# Mutating an antibody Fv against a bacterial NifU domain

The target was a bacterial NIF system FeS cluster assembly NifU C-terminal domain-containing protein.

Target sequence: MTQAWDDLPPTREAVESWLDQIRPALVADGGNVELNVVDRDGTVRIALEGACTDCPTRLATLRPGIEEPLREALAGIPAVIAVDS

Starting Fv, with heavy (HC) and light (LC) chains each numbered sequentially: VH: DVQLQESGPSLVKPSQTLSLTCSVTGDSIRRQKWSWIRKFPGNRLEYMGYVFNDENLYYNPSLKSRISITRDTSKNQYYLDLNSVTTEDTATYYCANSQGDYWGQGTLVTVSA VL: DIVLTQSPATLSVTPGNSVSLSCRASQSVRFFLHWYQQKSHESPRLLIKFRALLESGIPSRFSGSGSGTDFTLSINSVETEDFGMYFCQQGLSRPSTFGGGTKLEIK

The two are predicted to dock like this:
Amino acid sequence: MTQAWDDLPPTREAVESWLDQIRPALVADGGNVELNVVDRDGTVRIALEGACTDCPTRLATLRPGIEEPLREALAGIPAVIAVDS
Amino acid sequence: DVQLQESGPSLVKPSQTLSLTCSVTGDSIRRQKWSWIRKFPGNRLEYMGYVFNDENLYYNPSLKSRISITRDTSKNQYYLDLNSVTTEDTATYYCANSQGDYWGQGTLVTVSA
Amino acid sequence: DIVLTQSPATLSVTPGNSVSLSCRASQSVRFFLHWYQQKSHESPRLLIKFRALLESGIPSRFSGSGSGTDFTLSINSVETEDFGMYFCQQGLSRPSTFGGGTKLEIK
């Protein structure tokens, strides 16, 4: 049985702080990110800006560029979802 | 201020299980991913894996059948178990948070008959 | 696994001079490249993350640059406390991997 009550989702502040650390590099590479909301279950919803907005490019930017590193850096994030800006 | 301290045996015989404890103070282990890293003679570093909970953990494929990383939130400790060790597992073992900004002091474990 | 190759293996420098340490990745790690310092009998200390972000408390004489596969750690006006080992680490692809290190020593 999983002890989910032992596991804490990140605060909005923790997620924003991590995003701020990568923003200089992300902007230098032609993109940007805006934090929309961190759900109660820890799901992070973001808006991606710059670069290409089509589906294949958004997936390439989201998954290896933000979702995987964010979930690697912070605990308690079941998913990262791109929302329309 | 977060501090990490490794503890466990300094000598383990081949074929046995190497078991280490990391004690964490200054924050709850429920809030972060906690890693084990080892440094071999000759300065080669190897990332071994991390634990957050039963559904969110990772083991380096080079170790996958031999390694287990677990935690005890009531003691604020997490653990390394490495099975079936050989002399090639002789290294300094470090606990660290997965972001890499807090490290224990390291503990040298020698695997020798 | 992504292999990180650091060069040179040993770099001798007189305090006051500037140096650059190289880290080259076997495939692109984008900006997910971090630098650590490790002095004798100490734990690794994070210096720089995400290519160029200086960690809190690290002197401004340290800087990082590069992109993709080629990265440089620069130390302006090396001080005696800077001697030791330097490692790069990539955090893009699992397993995370480290370079073989550069030893910075007094000339």

All structures and binding effects described here were predicted by computation, and none was measured.

## 1. LC F31L, K49L and L92T

The LC F31L/K49L/L92T variant was dropped, predicted to bind far worse than the starting design, the first incumbent. LC Phe31 in CDR-L1 had rested against target Ile22, Ala25 and Leu26, framework Lys49 had hydrogen-bonded to target Gln21, and Leu92 in CDR-L3 had grazed target Pro64. The variant had no reliable placement, and no single mutation could be blamed.

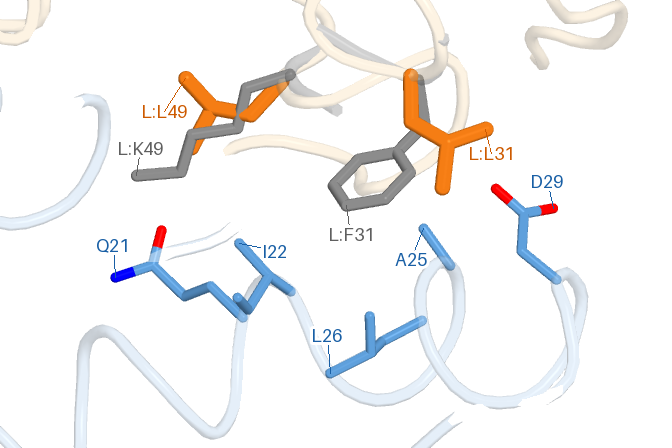
LC F31L and K49L, overlaid on the earlier pose near target Gln21, Ile22, Ala25 and Leu26, with old side chains gray, new ones orange and target residues blue. Here and below, any dashes link polar atoms that lie close in one sampled model; the text counts only contacts that most of the models share.

## 2. HC R31M

One would expect HC R31M to bind much more weakly than the incumbent. HC Arg31 in CDR-H1 had lain against Leu8 in a target loop. Methionine should suit such a neighbour, yet no dependable complex emerged, so that contact did not explain the loss.

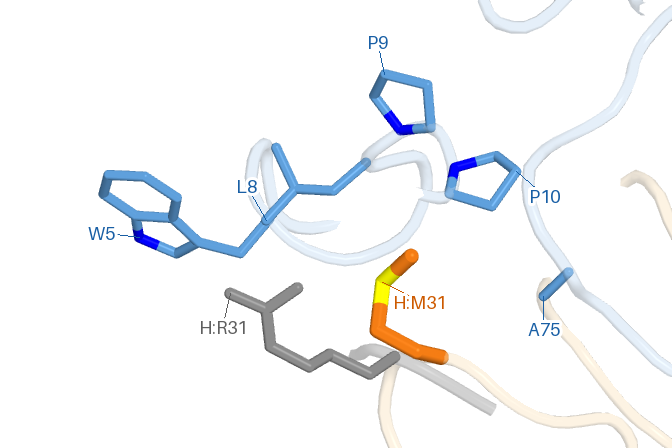
HC R31M near target Trp5, Leu8 and Pro9.

## 3. HC F52K and D54L, LC F31M

With HC F52K, HC D54L and LC F31M, the binder was a far weaker predicted hit. In CDR-H2, Phe52 had covered target Asp7 and Ala75, while Asp54 had no lasting contact. Removing aromatic rings from both chains may have cost too much packing, but the variant's uncertain pose left this open.

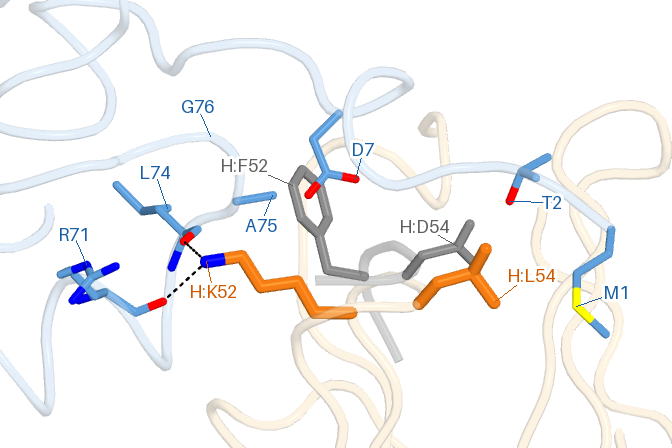
HC F52K and D54L near target Asp7, Ala75 and Gly76.

## 4. HC R31L

HC R31L amounted to a large downgrade in predicted binding, again without a settled pose. Two hydrophobic replacements had now fared badly beside target Leu8, suggesting that arginine's charge or reach mattered, although no salt bridge accounted for it.

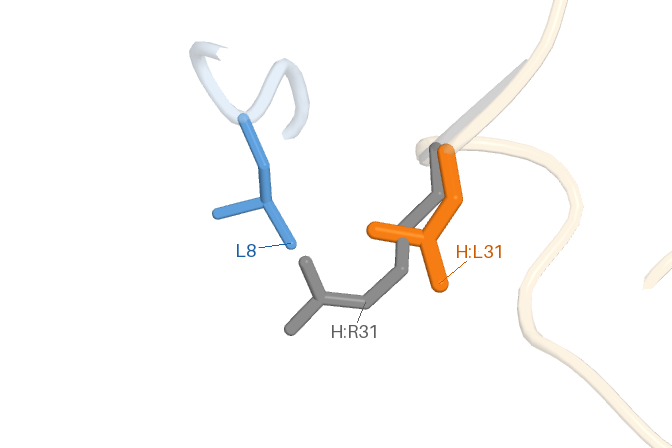
HC R31L, overlaid on the earlier pose beside target Leu8.

## 5. HC E55G, LC R51K and L53S

With HC E55G, LC R51K and LC L53S, predicted affinity fell sharply. HC Glu55 in CDR-H2 had only brushed target Thr2. In CDR-L2, Arg51 had formed a salt bridge with target Asp29, and Leu53 had leaned on target Gln21. These firmer contacts made the LC mutations likelier causes, though the variant could not be placed reliably.

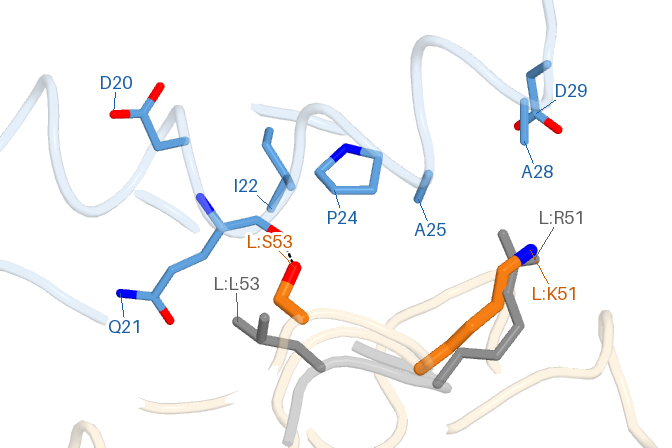
LC R51K and L53S near target Gln21, Ala25 and Asp29.

## 6. HC F52L

Modelled with the target, HC F52L seemed a weaker binder. Leucine kept the hydrophobicity but lacked the flat ring that had covered target Asp7 and Ala75. Shape therefore probably mattered, although the new pose was uncertain.

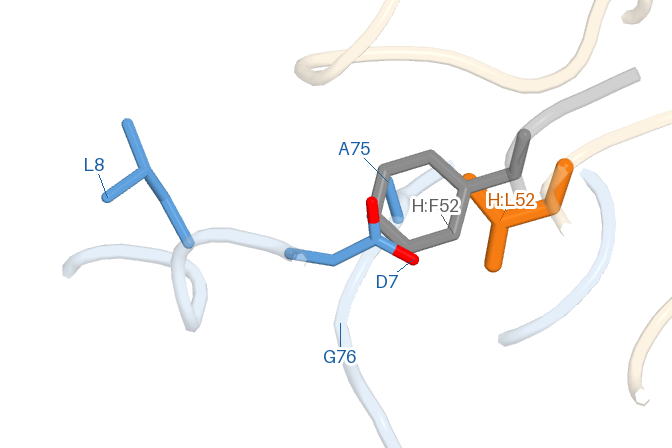
HC F52L near target Asp7, Leu8, Ala75 and Gly76.

## 7. HC K33P and E55D, LC R94S

The HC K33P, HC E55D and LC R94S variant was set aside, predicted to bind worse. HC Lys33 in CDR-H1 had hydrogen-bonded to the backbone of target Arg71 and lain along Glu72 and Ala75. LC Arg94 in CDR-L3 had paired with that same glutamate, whereas HC Glu55 was peripheral. Removing both positive charges near Glu72 plausibly hurt, but no trustworthy pose confirmed it.

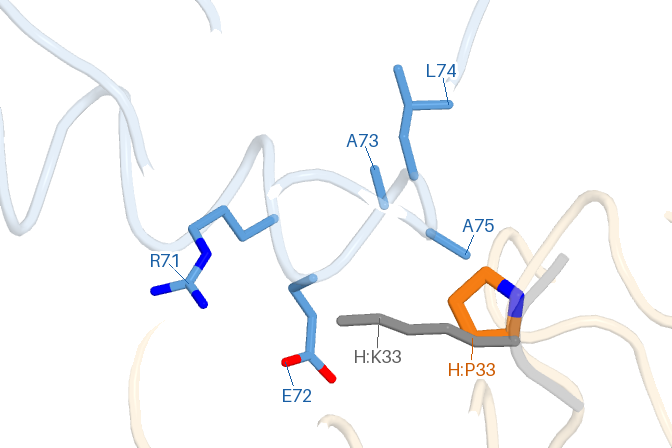
HC K33P, overlaid on the earlier pose near target Arg71, Glu72 and Ala75.

## 8. LC R51K

One would expect LC R51K alone to bind far more weakly. Lysine preserved the charge, yet the complex became ill-defined. Arginine's longer reach and forked guanidinium group probably suited target Asp29 in a way that a single amino group could not.

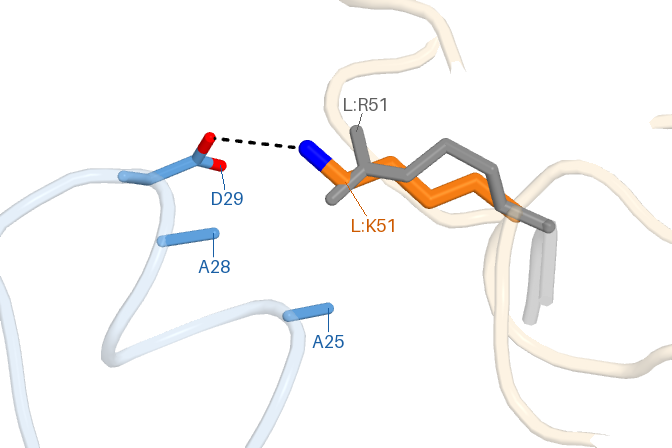
LC R51K near target Ala25, Ala28 and Asp29.

## 9. LC R30L

The LC R30L binder was a stronger predicted hit and became the incumbent. LC Arg30 in CDR-L1 had skimmed target Leu26, Ala60, Pro64 and Gly65, while leucine only grazed target Thr61. New packing hardly explained the gain, which may have come from removing an unpaired charge beside a largely nonpolar surface.

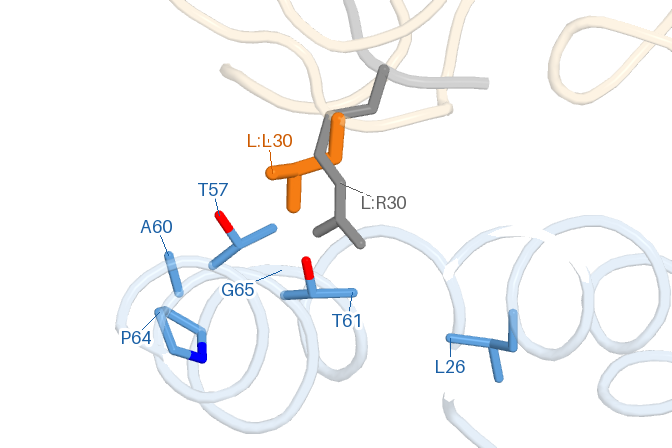
LC R30L near target Leu26, Ala60, Thr61, Pro64 and Gly65.

## 10. LC L30I, R51K and L92F

LC L30I, R51K and L92F together were a large downgrade in predicted binding and gave no credible pose. In the incumbent, LC Leu30 made only slight contact and Leu92 none that persisted, but Arg51 held both target Asp29 and the backbone of target Ala25. Given variant 8, R51K could have sufficed to cause the loss.

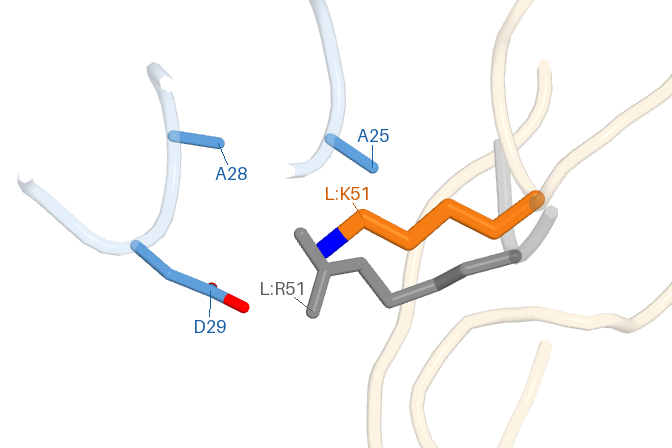
LC R51K near target Ala25, Ala28 and Asp29.

## 11. HC Q99N

With HC Q99N, predicted affinity stayed about level, so the incumbent remained. HC Gln99 in CDR-H3 had lightly touched target Gln21 and Ala73. The shorter asparagine lost steady contact, while LC Leu30 and Phe31 gained packing against target Leu62. Either the glutamine contributed little or these changes offset each other.

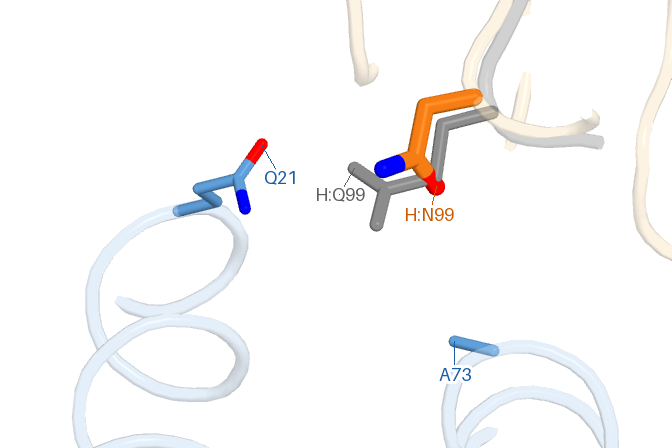
HC Q99N near target Gln21 and Ala73.

## 12. LC R94D

In the modelled complex, LC R94D appeared a weaker binder. The salt bridge to target Glu72 gave way to two neighbouring negative charges, which presumably repelled each other. Elsewhere, HC Arg30 lost its salt bridge with target Asp6, and HC Lys33 its packing against target Ala75.

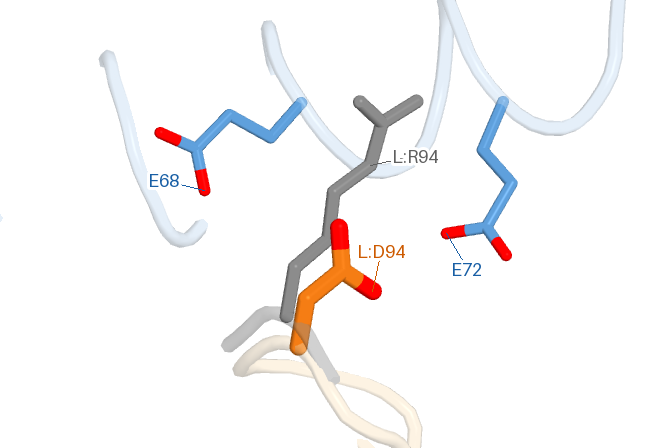
LC R94D near target Glu68 and Glu72.

## 13. HC S98I

The HC S98I variant, predicted to bind better, was kept as the incumbent. HC Ser98 in CDR-H3 had made no consistent contact, whereas isoleucine reached Glu72 and Ala73 on a target helix. The larger, nonpolar side chain probably filled space that serine had left empty.

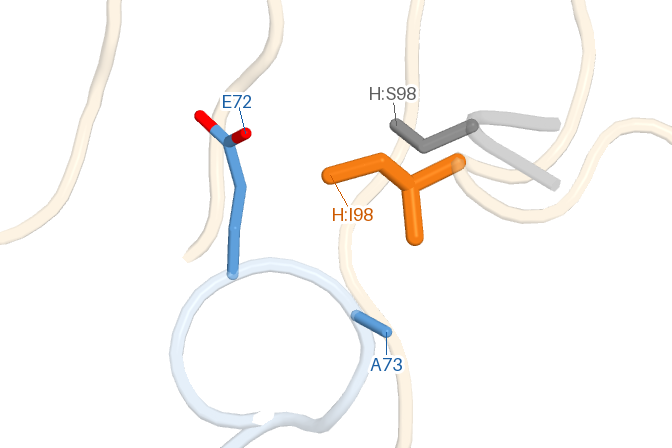
HC S98I near target Glu72 and Ala73.

## 14. LC F31Q

One would expect LC F31Q to bind much less tightly. Of the helical patch formed by target Ile22, Ala25 and Leu26, glutamine retained only Ala25. LC Arg51 also lost its bonds to target Ala25 and Asp29, suggesting that the ring both covered hydrophobic surface and helped position the arginine.

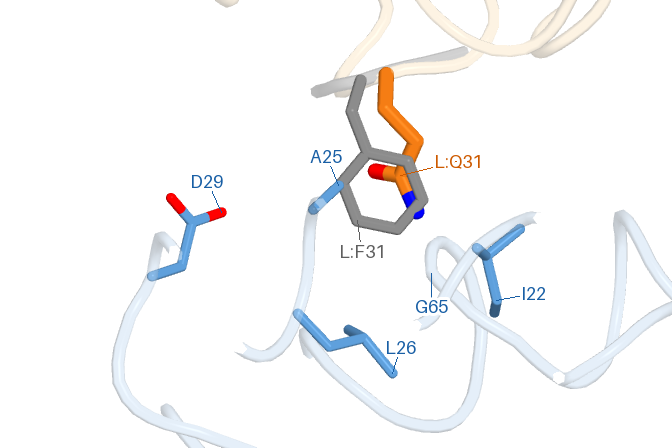
LC F31Q near target Ile22, Ala25, Leu26 and Asp29.

## 15. HC K33V, LC L92E and R94P

Carrying HC K33V, LC L92E and LC R94P, the binder was a far weaker predicted hit, with no convincing placement. HC Lys33 had bonded to the backbone of target Arg71 and Glu72, LC Arg94 had paired with Glu72, and LC Leu92 had brushed target Gly65 and Pro69. Removing two positive charges and adding a negative one probably suited this acidic region poorly, though the effects could not be separated.

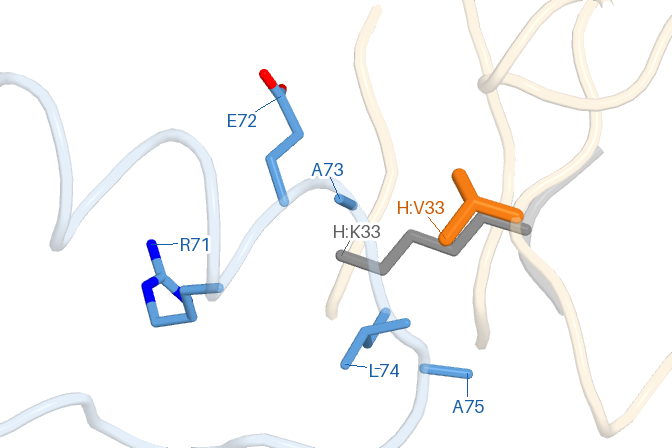
HC K33V, overlaid on the earlier pose near target Arg71, Glu72 and Ala75.

## 16. HC N56Q and I98V, LC F32Q

HC N56Q, HC I98V and LC F32Q made a large upgrade in predicted binding, and all were carried forward. In CDR-H2, Asn56 had lacked a stable contact, but the longer glutamine hydrogen-bonded to the loop backbone of target Gly76 and Ile77. HC Val98 touched target Glu72 and Ala73 more lightly than isoleucine had.

In CDR-L1, Phe32 had rested on target Trp18, Gly65 and Pro69. Glutamine gave up Trp18, kept Pro69 and hydrogen-bonded to the Gly65 backbone, while LC Leu30 gained packing on target Pro64 and LC Phe31 on Gly65. The new backbone bonds were a plausible source of the gain, but no mutation was tested alone.

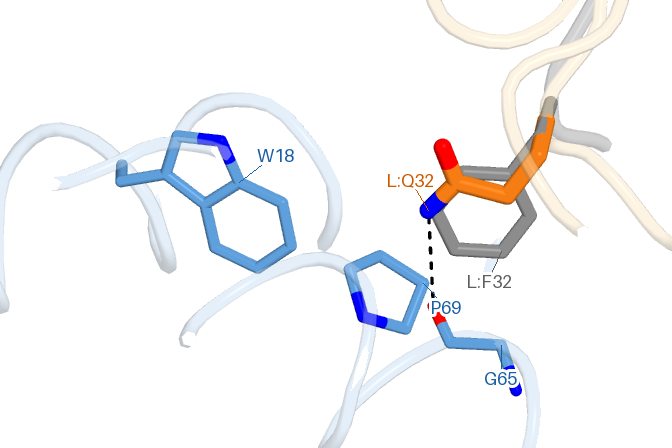
LC F32Q near target Trp18, Gly65 and Pro69.

## 17. LC F31E

With LC F31E, predicted affinity dropped steeply. Glutamate kept target Ala25 but lost Ile22, Leu26 and Gly65, and LC Arg51 again released target Ala25 and Asp29. New packing by HC Arg30, Arg31 and Phe52 on target Asp6, Leu8 and Asp7, respectively, did not compensate. Since neutral glutamine had behaved similarly, losing the hydrophobic ring probably mattered more than adding charge.

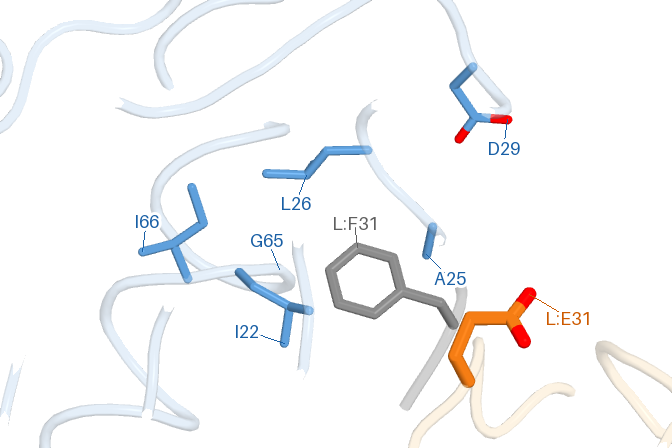
LC F31E near target Ile22, Ala25, Leu26, Asp29 and Gly65.

## 18. HC K33M

Modelled with the target, HC K33M seemed about as good a binder as the incumbent, which was retained. Methionine lost lysine's backbone hydrogen bonds to target Arg71 and Glu72, but still lay against Glu72 and Ala75 and added Leu74. HC Phe52 gained packing on target Asp7, HC Arg71 a salt bridge to that aspartate, and LC Arg94 packing on target Glu72. Together these contacts may have made up for the missing bonds.

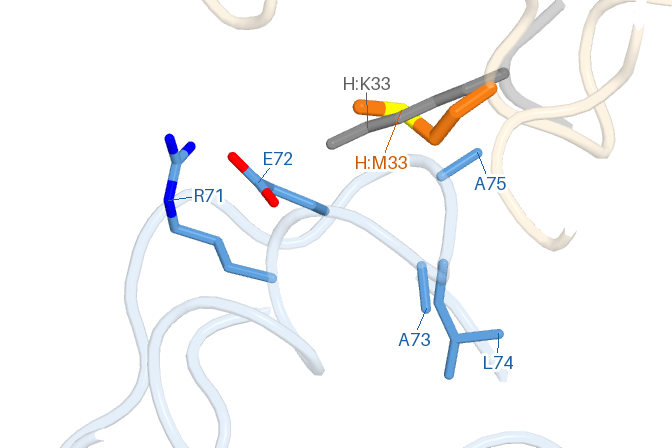
HC K33M near target Arg71, Glu72, Leu74 and Ala75.

## The resulting design

Variant 16 was the best overall, with a confidently modelled interface and far better predicted binding than the start. Its net mutations were HC N56Q and S98V, and LC R30L and F32Q.

Final sequence: VH: DVQLQESGPSLVKPSQTLSLTCSVTGDSIRRQKWSWIRKFPGNRLEYMGYVFNDEQLYYNPSLKSRISITRDTSKNQYYLDLNSVTTEDTATYYCANVQGDYWGQGTLVTVSA VL: DIVLTQSPATLSVTPGNSVSLSCRASQSVLFQLHWYQQKSHESPRLLIKFRALLESGIPSRFSGSGSGTDFTLSINSVETEDFGMYFCQQGLSRPSTFGGGTKLEIK

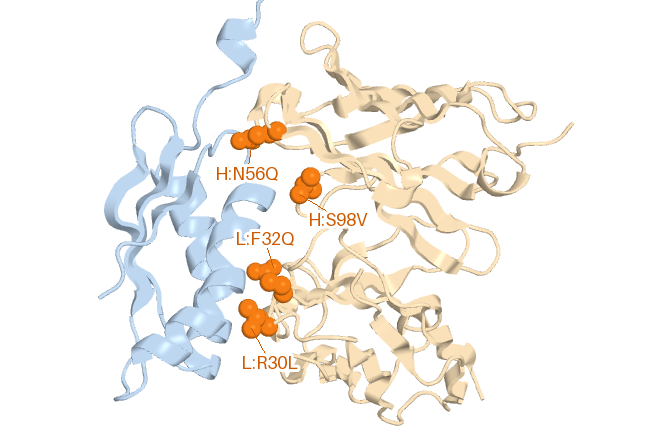
The whole final complex, with the target pale blue, the binder pale orange and side chains differing from the start as orange spheres.

## What this target wanted from a binder

On the LC, the predictions favored phenylalanine at 31 over target Ile22, Ala25 and Leu26, arginine at 51 facing Asp29, and arginine at 94 facing Glu72. Leucine was preferred to arginine at 30. LC Lys49, Phe50 and Leu53 gathered around target Gln21, though none was tested alone.

On the HC, the predictions favored phenylalanine at 52 beside target Ala75, a branched nonpolar residue at 98, and, for unclear reasons, arginine at 31. Position 33 accepted either lysine or methionine, both long and flexible, and 99 tolerated shortening. Tyr50 and Asn53 supplied hydrogen bonds to target Glu72 and Asp7 but were never varied. Glutamines reaching the target backbone from HC 56 and LC 32 were favored as part of a combined change.

The substitutions to avoid, by these predictions, were glutamine or glutamate at LC 31, an acid at LC 94, methionine or leucine at HC 31, and even the mild-looking LC R51K and HC F52L.